# A nanobody against a TusA family sulfurtransferase

The site on this TusA family sulfurtransferase poses a mixed chemical problem. A strand and a nearby helix present hydrophobic side chains interspersed with acidic and basic ones. A binder has to cover the greasy parts while leaving each charge either paired or in water.

The target sequence is: MGEAGEGHGITHRLDVLGFNCPVPVAKTREALEELANGNVLEVLADDPETLQDMPLLIGRGPHALLEVNKEEGEIRFVIEVKA

The starting nanobody sequence is: QVQLQESGGGLVQPGGSLRLSCTASESIDSFILMGWYRQISGKERELVARIRIRLDTIDYSDSVKGRFTITRDNTKNTVYLQMNSLKRGDTAVYYCNARVSYGIFYENIWGQGTQVTVSS

Folding the sequences together gives this model.
């Protein structure tokens, strides 16, 4: 399962551990702009405000938030790029 | 492509010790992190210990705190896992993992695994 044990087919991975608001959301926005339709981005964060801010970012745009998981102090977001 | 080579697994009695090594095929100075996961037969792979290379911060799973120690030697591109006070429940395949940057993204790189068996 390689910890990528997602049924979503992760194509790109972004690590924003250690960053606080607004950096995780800003970096995620920048990453999504580099990706193509059908790419699947995994984002790892540890700022608890991302649990609120990330869904708000994604909900305002065309991309789909496929998964939000928290385990062992990390928060994992899986986002499908729709461009 | 970065490659990881583990060594040091084997058979040990309960209460015993082992030291695992993981050597990267290139400098680890720029890696985001290196660490160890394990897969107990019939279960999903789980974190054991990891170190953020540049920040020198360490995370341990609760099940190994106080018994296992992760260390590194950047001059040898190697991370070590010292496992003390081993228990039968520590029997697993241990995998080295590295998070390696490319651009703004990263890749997970995995070793082949090394078996640790705790049995009398």
């Amino acid at each position: 399962m390689g910890e990528a044990g997602e049924g979503h087919g992760i194509t790109h991975r972004l690590d924003v551990l250690g960053f606080n608001c607004p950096v995780p959301v800003a970096k995620t926005r920048e990453a999504l702009e580099e990706l193509a339709n059908g790419n699947v981005l995994e984002v790892l964060a540890d700022d608890p405000e991302t649990l609120q801010d990330m869904p708000l970012l994604i909900g305002r745009g065309p991309h789909a938030l496929l998964e939000v998981n928290k385990e062992e102090g990390e928060i994992r977001f899986v986002i499908e790029v729709k461009a | 492509q970065v490659q990881l080579q583990e060594s040091g697994g084997g058979l040990v009695q309960p209460g015993g010790s082992l030291r695992l090594s993981c050597t990267a095929s290139e400098s680890i100075d720029s890696f985001i992190l290196m660490g160890w996961y394990r897969q107990i037969s019939g279960k999903e792979r789980e974190l054991v210990a990891r170190i953020r290379i540049r920040l020198d911060t360490i995370d341990y799973s609760d099940s190994v705190k106080g018994r296992f120690t992760i260390t590194r030697d950047n001059t040898k591109n190697t991370v070590y896992l010292q496992m003390n006070s081993l228990k039968r429940g520590d029997t697993a395949v241990y995998y080295c993992n590295a998070r390696v940057s490319y651009g703004i993204f990263y890749e997970n790189i995995w070793g082949q695994g090394t078996q640790v068996t705790v049995s009398s």

Residues are numbered sequentially along each chain, not by an antibody numbering scheme. Every structure and every effect on binding described here comes from a computational prediction, and none is measured.

At the start, the binder's CDR3 lies along the target strand that runs from H12 to D15. Binder Y106 forms a backbone hydrogen bond with target R13, while binder I104 and F105 reach the helix at target A31. Binder R99, also in CDR3, and R52, in CDR2, form salt bridges with target D15. Each variant is made from the working design, meaning the best one so far, and is compared with it.

1. With R52N, F105L and Y106F together, the nanobody is likely a poorer binder than the working design. No reliable pose emerges, so only the old contacts can guide us. R52 pairs with target D15, F105 nestles among target H12, R13, A31, L35 and L41, and Y106 hydrogen-bonds to target E42. The variant removes a charge, a ring and a hydroxyl at once, and the loss cannot be assigned among them.

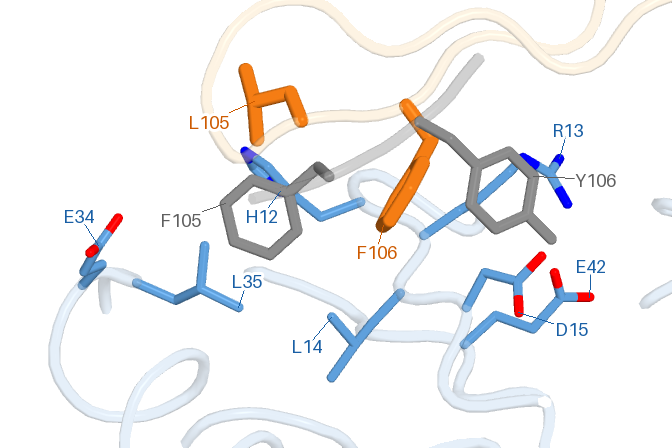
Y106F and F105L laid onto the earlier design's pose near target H12, R13, D15, L35 and E42, with old side chains in gray, new ones in orange and target residues in blue. Throughout, dashed lines are the polar contacts of just the one model drawn; the text counts only contacts that most of the models share.

2. It would seem that Y106E leaves predicted affinity for the target lower. The binder's tyrosine rests on target R13, L14 and D15, whereas the glutamate variant has no dependable placement. A plausible reading is that glutamate gives up hydrophobic surface and brings a negative charge close to the acidic D15 and E42.

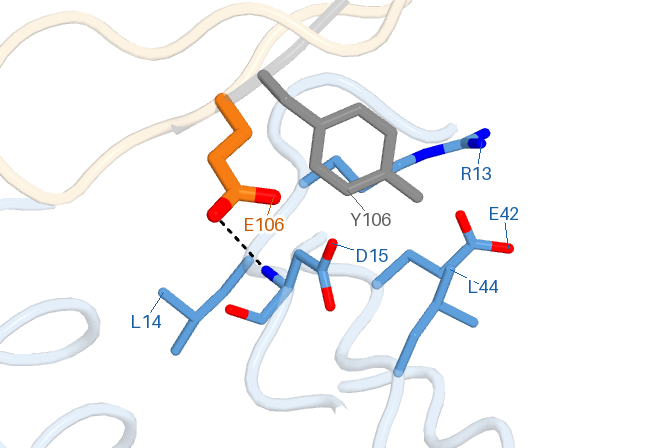
Y106E beside target R13, L14, D15, E42 and L44.

3. Following R99K, predicted affinity decreases relative to the working design. The salt bridge from R99 to target D15 gives way to an uncertain pose, even though the positive charge is retained. Arginine's flat guanidinium group reaches farther than lysine's amine and can engage both oxygens of a carboxylate, so geometry probably matters here as well as charge.

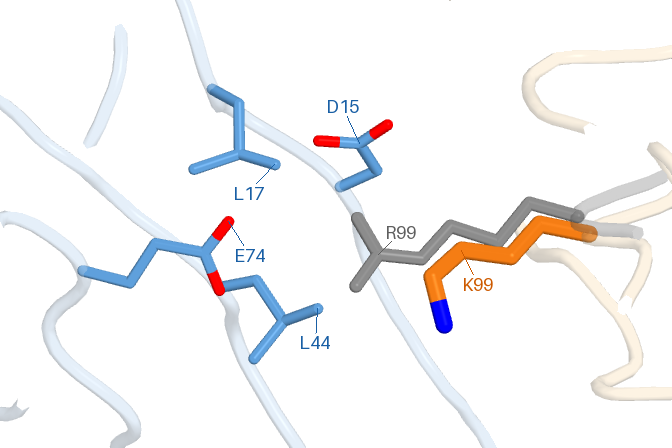
R99K near target D15, L17, L44 and E74.

4. N108D greatly improves predicted binding. This CDR3 asparagine only grazes target R13, and the aspartate makes no lasting contact with the target. The gains appear elsewhere in the loop, along the target helix: binder I104 now packs against K27 and E30, and binder F105 against E34. The aspartate may shift how the loop settles, or its charge may suit the nearby R13, but the contacts establish neither explanation. This variant becomes the working design.

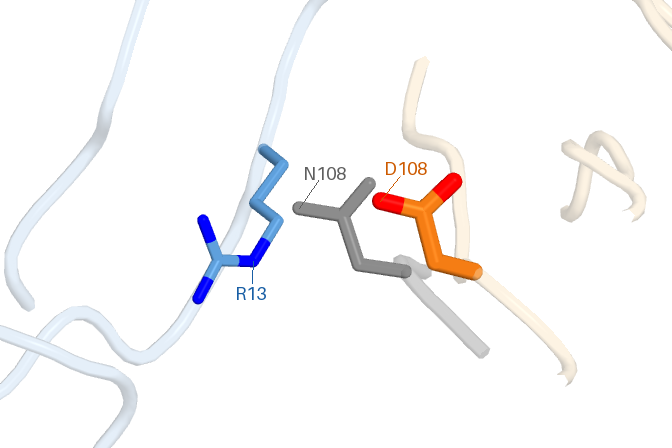
N108D and target R13.

5. When it comes to R52S, F105Y and Y106F combined, predicted binding gets much worse. The complex can no longer be placed with confidence. Serine cannot reproduce the salt bridge from binder R52 to target D15, and the two aromatic substitutions effectively move a hydroxyl from position 106 to the closely surrounded position 105. Any of these changes could contribute.

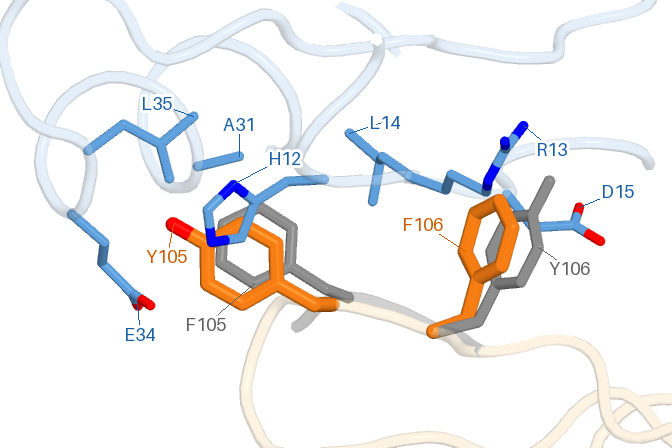
F105Y and Y106F laid onto the earlier design's pose among target H12, R13, L14, D15, A31, E34 and L35.

6. Computationally, the binder carrying L55G compares unfavorably with the working design. The CDR2 leucine just brushes target L17, and glycine keeps no persistent contact. So marginal a contact explains little by itself. Glycine may also loosen the loop that holds binder R52 against the target.

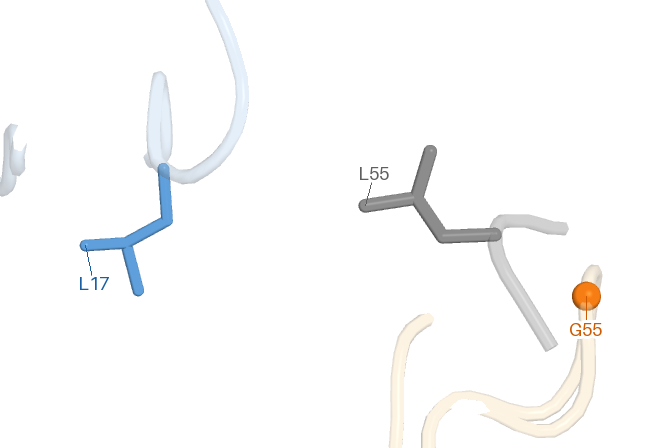
L55G next to target L17.

7. With R52T, the nanobody is likely a far poorer binder than the working design. The arginine both pairs with target D15 and lies against L17, and with threonine the pose is unresolved. A short, neutral side chain presumably does neither job well. The earlier asparagine and serine variants agree with this, but here position 52 is the only one changed.

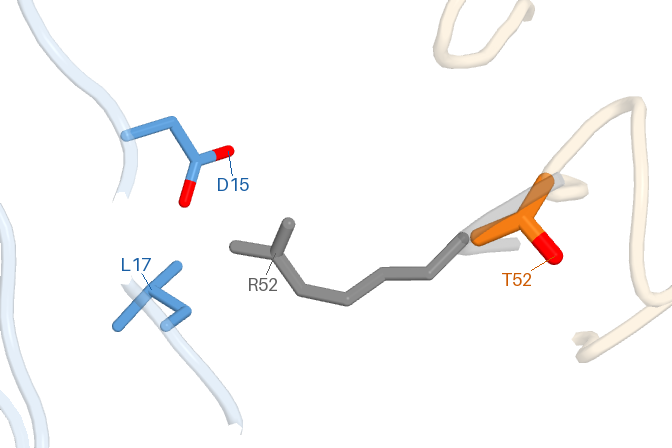
R52T near target D15 and L17.

8. F105Y would seem to leave predicted affinity much lower. The binder's phenylalanine sits between strand and helix, enclosed by target H12, R13, A31, E34, L35 and L41. Adding one hydroxyl is enough to leave the model without a trustworthy pose. The pocket probably lacks either room for that oxygen or a partner to replace the water it must shed.

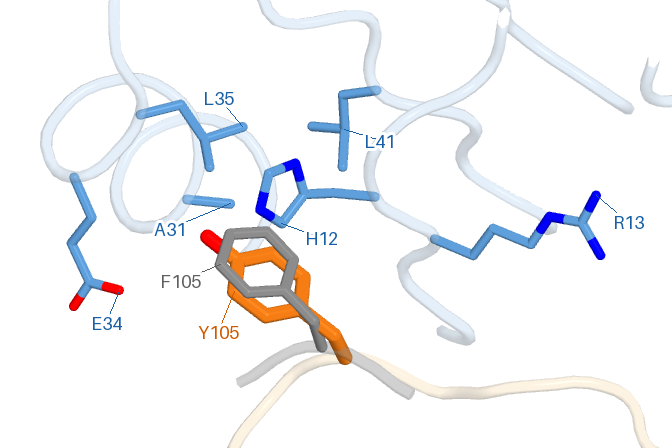
F105Y among target H12, R13, A31, E34, L35 and L41.

9. Expected affinity following R52E decreases sharply against the working design. Again no credible complex forms in the model. Glutamate would put a negative charge where arginine pairs with target D15, turning attraction into repulsion. Since neutral threonine also fares badly, losing the arginine may be explanation enough.

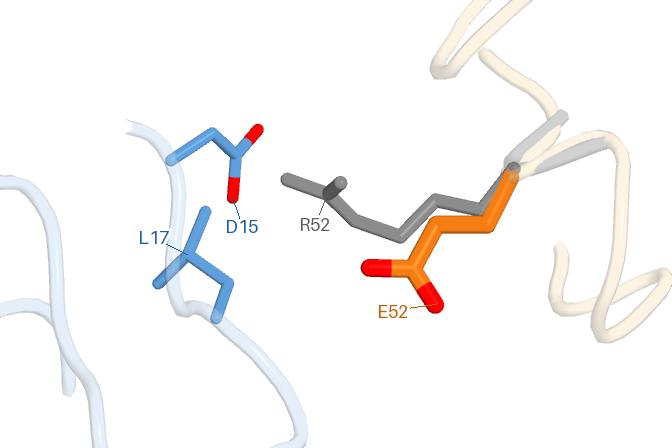
R52E laid onto the earlier design's pose beside target D15 and L17.

10. Together, M34I, R50S and E107T improve predicted binding. Neither position 34 in CDR1 nor position 107 in CDR3 holds a steady target contact, before or after. R50S, in CDR2, actually gives up a salt bridge to target E74, while binder I32 begins to pack on target D15. That bridge is evidently dispensable in this combination, although no single substitution can take the credit. All three pass into the working design.

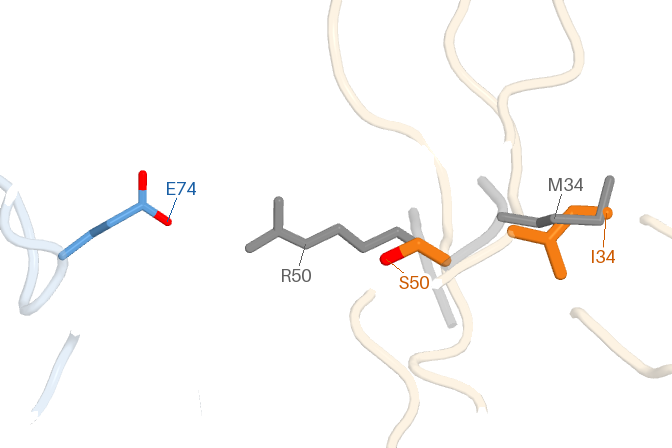
R50S and M34I, shown with target E74.

11. With F31M, predicted binding to the target gets better. Neither the phenylalanine nor the methionine at this CDR1 position stays in touch with the target. Instead, binder R54 in CDR2 gains a hydrogen bond to the backbone of target G18. The effect looks indirect, perhaps because a more flexible side chain lets the neighboring loops settle differently. The working design now includes F31M.

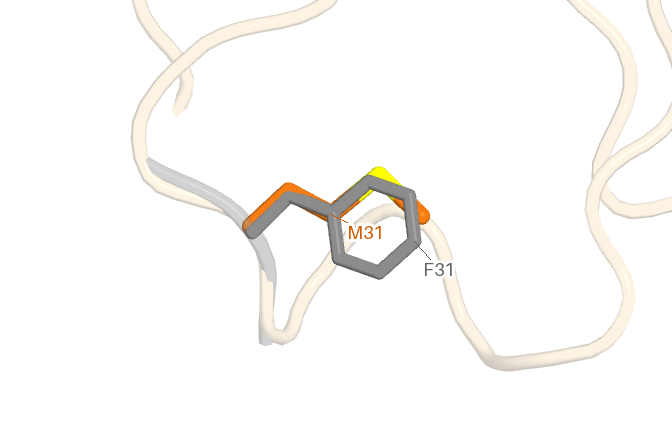
F31M, with no target residue close enough to be drawn.

12. In the computed comparison, the binder carrying I104K fares worse than the working design. Isoleucine packs on the target helix at K27, E30 and A31. Lysine keeps E30 and forms a salt bridge with E34, but it leaves K27 and A31, and binder F105 loses its own contact with E34. An exposed ion pair competes with water, and this one apparently does not repay the lost packing.

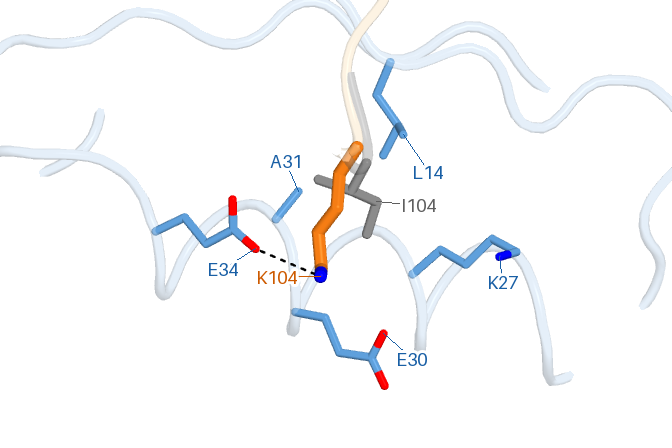
I104K alongside target L14, K27, E30, A31 and E34.

13. Y106Q likely makes a much poorer binder than the working design. Tyrosine lies over target R13, L14 and D15, while glutamine yields no settled pose. Because glutamine is neutral, charge repulsion cannot be the whole story at this position. The side chain probably has to supply nonpolar packing that steadies the backbone hydrogen bond to R13.

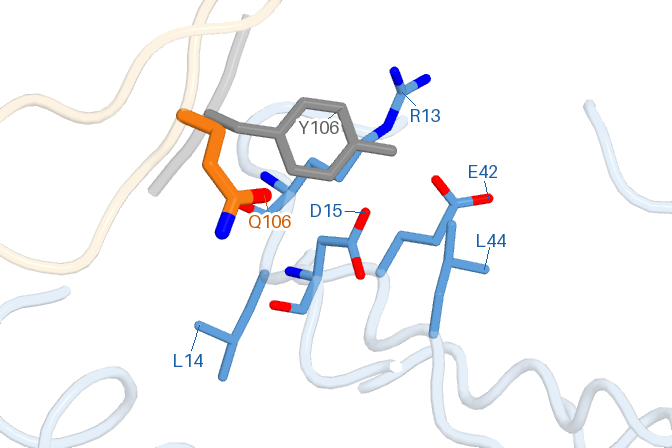
Y106Q beside target R13, L14, D15, E42 and L44.

14. It would seem that I32Y, R54Y and Y106V together leave expected affinity lower. Binder Y32 packs on target D15, as the isoleucine does. Binder Y54 trades the hydrogen bond to G18 for bonds to D15 and the L17 backbone, and packs on L17 and F19. Binder V106 keeps the backbone bond to R13 but no longer reaches L14.

Elsewhere, binder R52 gains a salt bridge to target E74 and binder L55 meets G18, while binder R99 comes close to the like-charged target R13. That repulsion and the lost L14 packing may outweigh the gains, though the substitutions cannot be separated. The surviving pose does show that position 106 can pair with the strand without an aromatic ring.

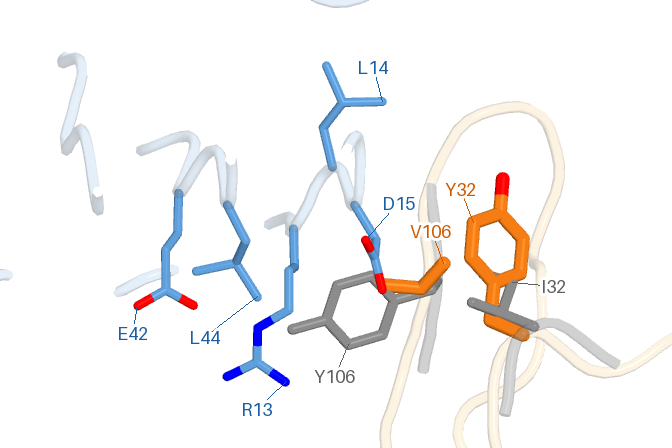
Y106V and I32Y near target R13, L14, D15, E42 and L44.

15. Following Y102K, I104V and F105L, modelled affinity falls far below that of the working design. All three lie in CDR3, and the resulting pose is unreliable. Y102 only skims target T11 and H12, but I104 and F105 provide the packing against the helix. Shrinking both plausibly leaves that surface poorly covered, although the new lysine may also play a part.

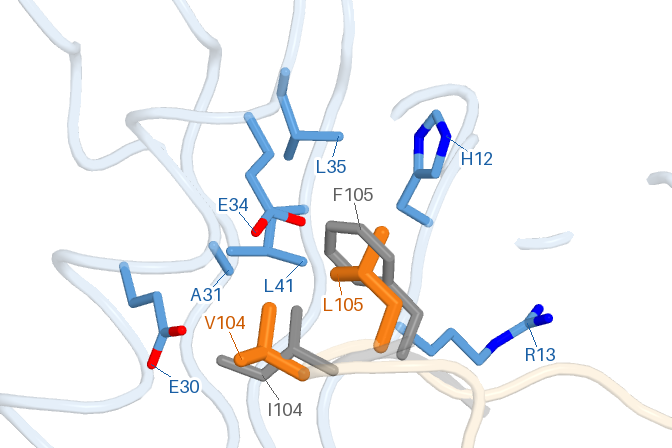
F105L and I104V among target H12, R13, E30, A31, E34, L35 and L41.

16. Y106E, now made in the current working design, greatly weakens predicted binding. As in variant 2, the tyrosine's contacts with target R13, L14 and D15 give way to an undefined pose. The substitutions adopted since then do not make a charged residue acceptable here. The larger drop may simply reflect comparison with a better design.

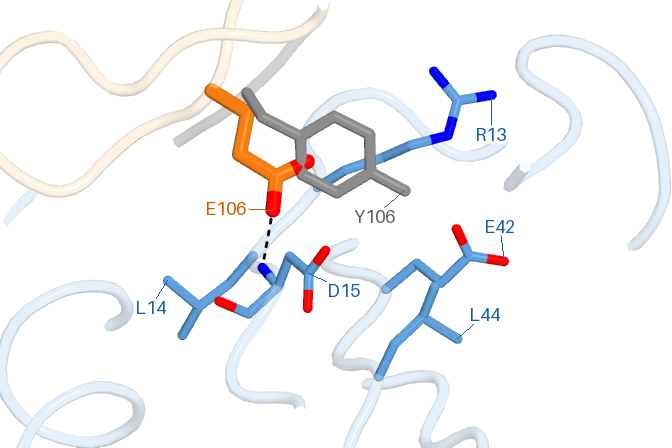
Y106E next to target R13, L14, D15, E42 and L44.

17. When it comes to F105G, predicted binding gets far worse. Glycine removes the whole side chain that fills the pocket around target A31, L35 and L41, and no convincing pose remains. It probably leaves a cavity and makes CDR3 more flexible. Taken with F105Y, this suggests a pocket that needs filling but has little tolerance for a polar tip.

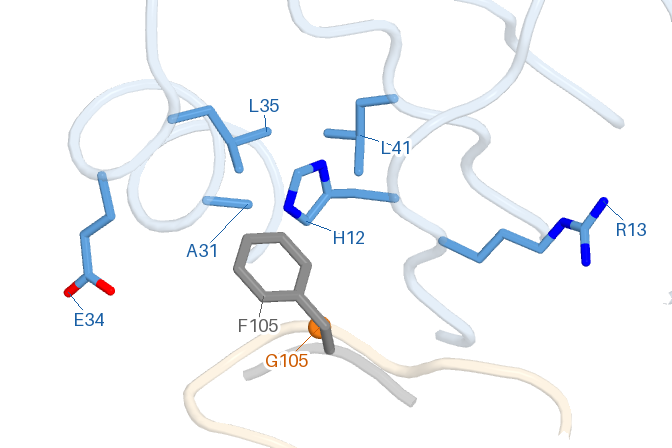
F105G among target H12, R13, A31, E34, L35 and L41.

The best design overall is variant 11, which carries F31M, M34I, R50S, E107T and N108D. It is predicted to bind far better than the starting nanobody, and its interface is modelled with confidence.

Its sequence is: QVQLQESGGGLVQPGGSLRLSCTASESIDSMILIGWYRQISGKERELVASIRIRLDTIDYSDSVKGRFTITRDNTKNTVYLQMNSLKRGDTAVYYCNARVSYGIFYTDIWGQGTQVTVSS

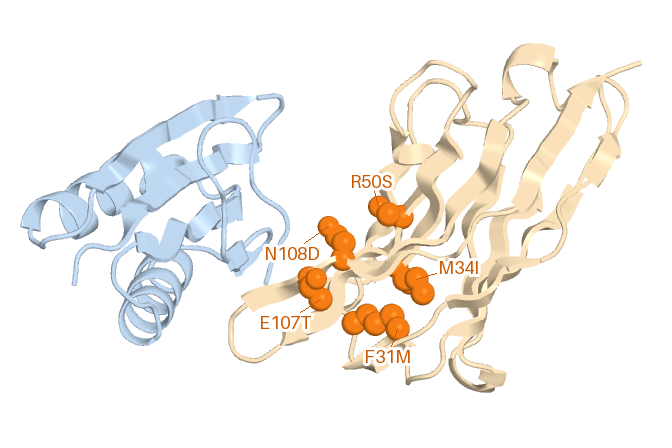
The whole final complex, with the target in pale blue, the binder in pale orange and the side chains that differ from the start as orange spheres.

On this target, the predictions favor a hydrophobic CDR3 segment next to a pair of arginines. Binder position 105 is best served by phenylalanine, filling the pocket between the target's strand and helix. Position 104 favors isoleucine against target K27, E30 and A31. Position 106 favors tyrosine, covering L14 while its backbone pairs with R13. Arginines at binder positions 52 and 99 meet the charge of target D15. At the edge, binder I32 packs on D15, and binder R54 engages the G18 backbone and F19.

The predictions disfavor short or acidic side chains at binder position 52, lysine at 99 or 104, a hydroxyl or an empty space at 105, glutamate or glutamine at 106, and glycine at 55. They also caution against valuing a salt bridge in isolation, since one favored variant loses a bridge and some disfavored ones gain one. None of the retained substitutions makes a steady target contact itself. The favored approach is therefore to preserve the central contacts and vary the surrounding residues that may help position them.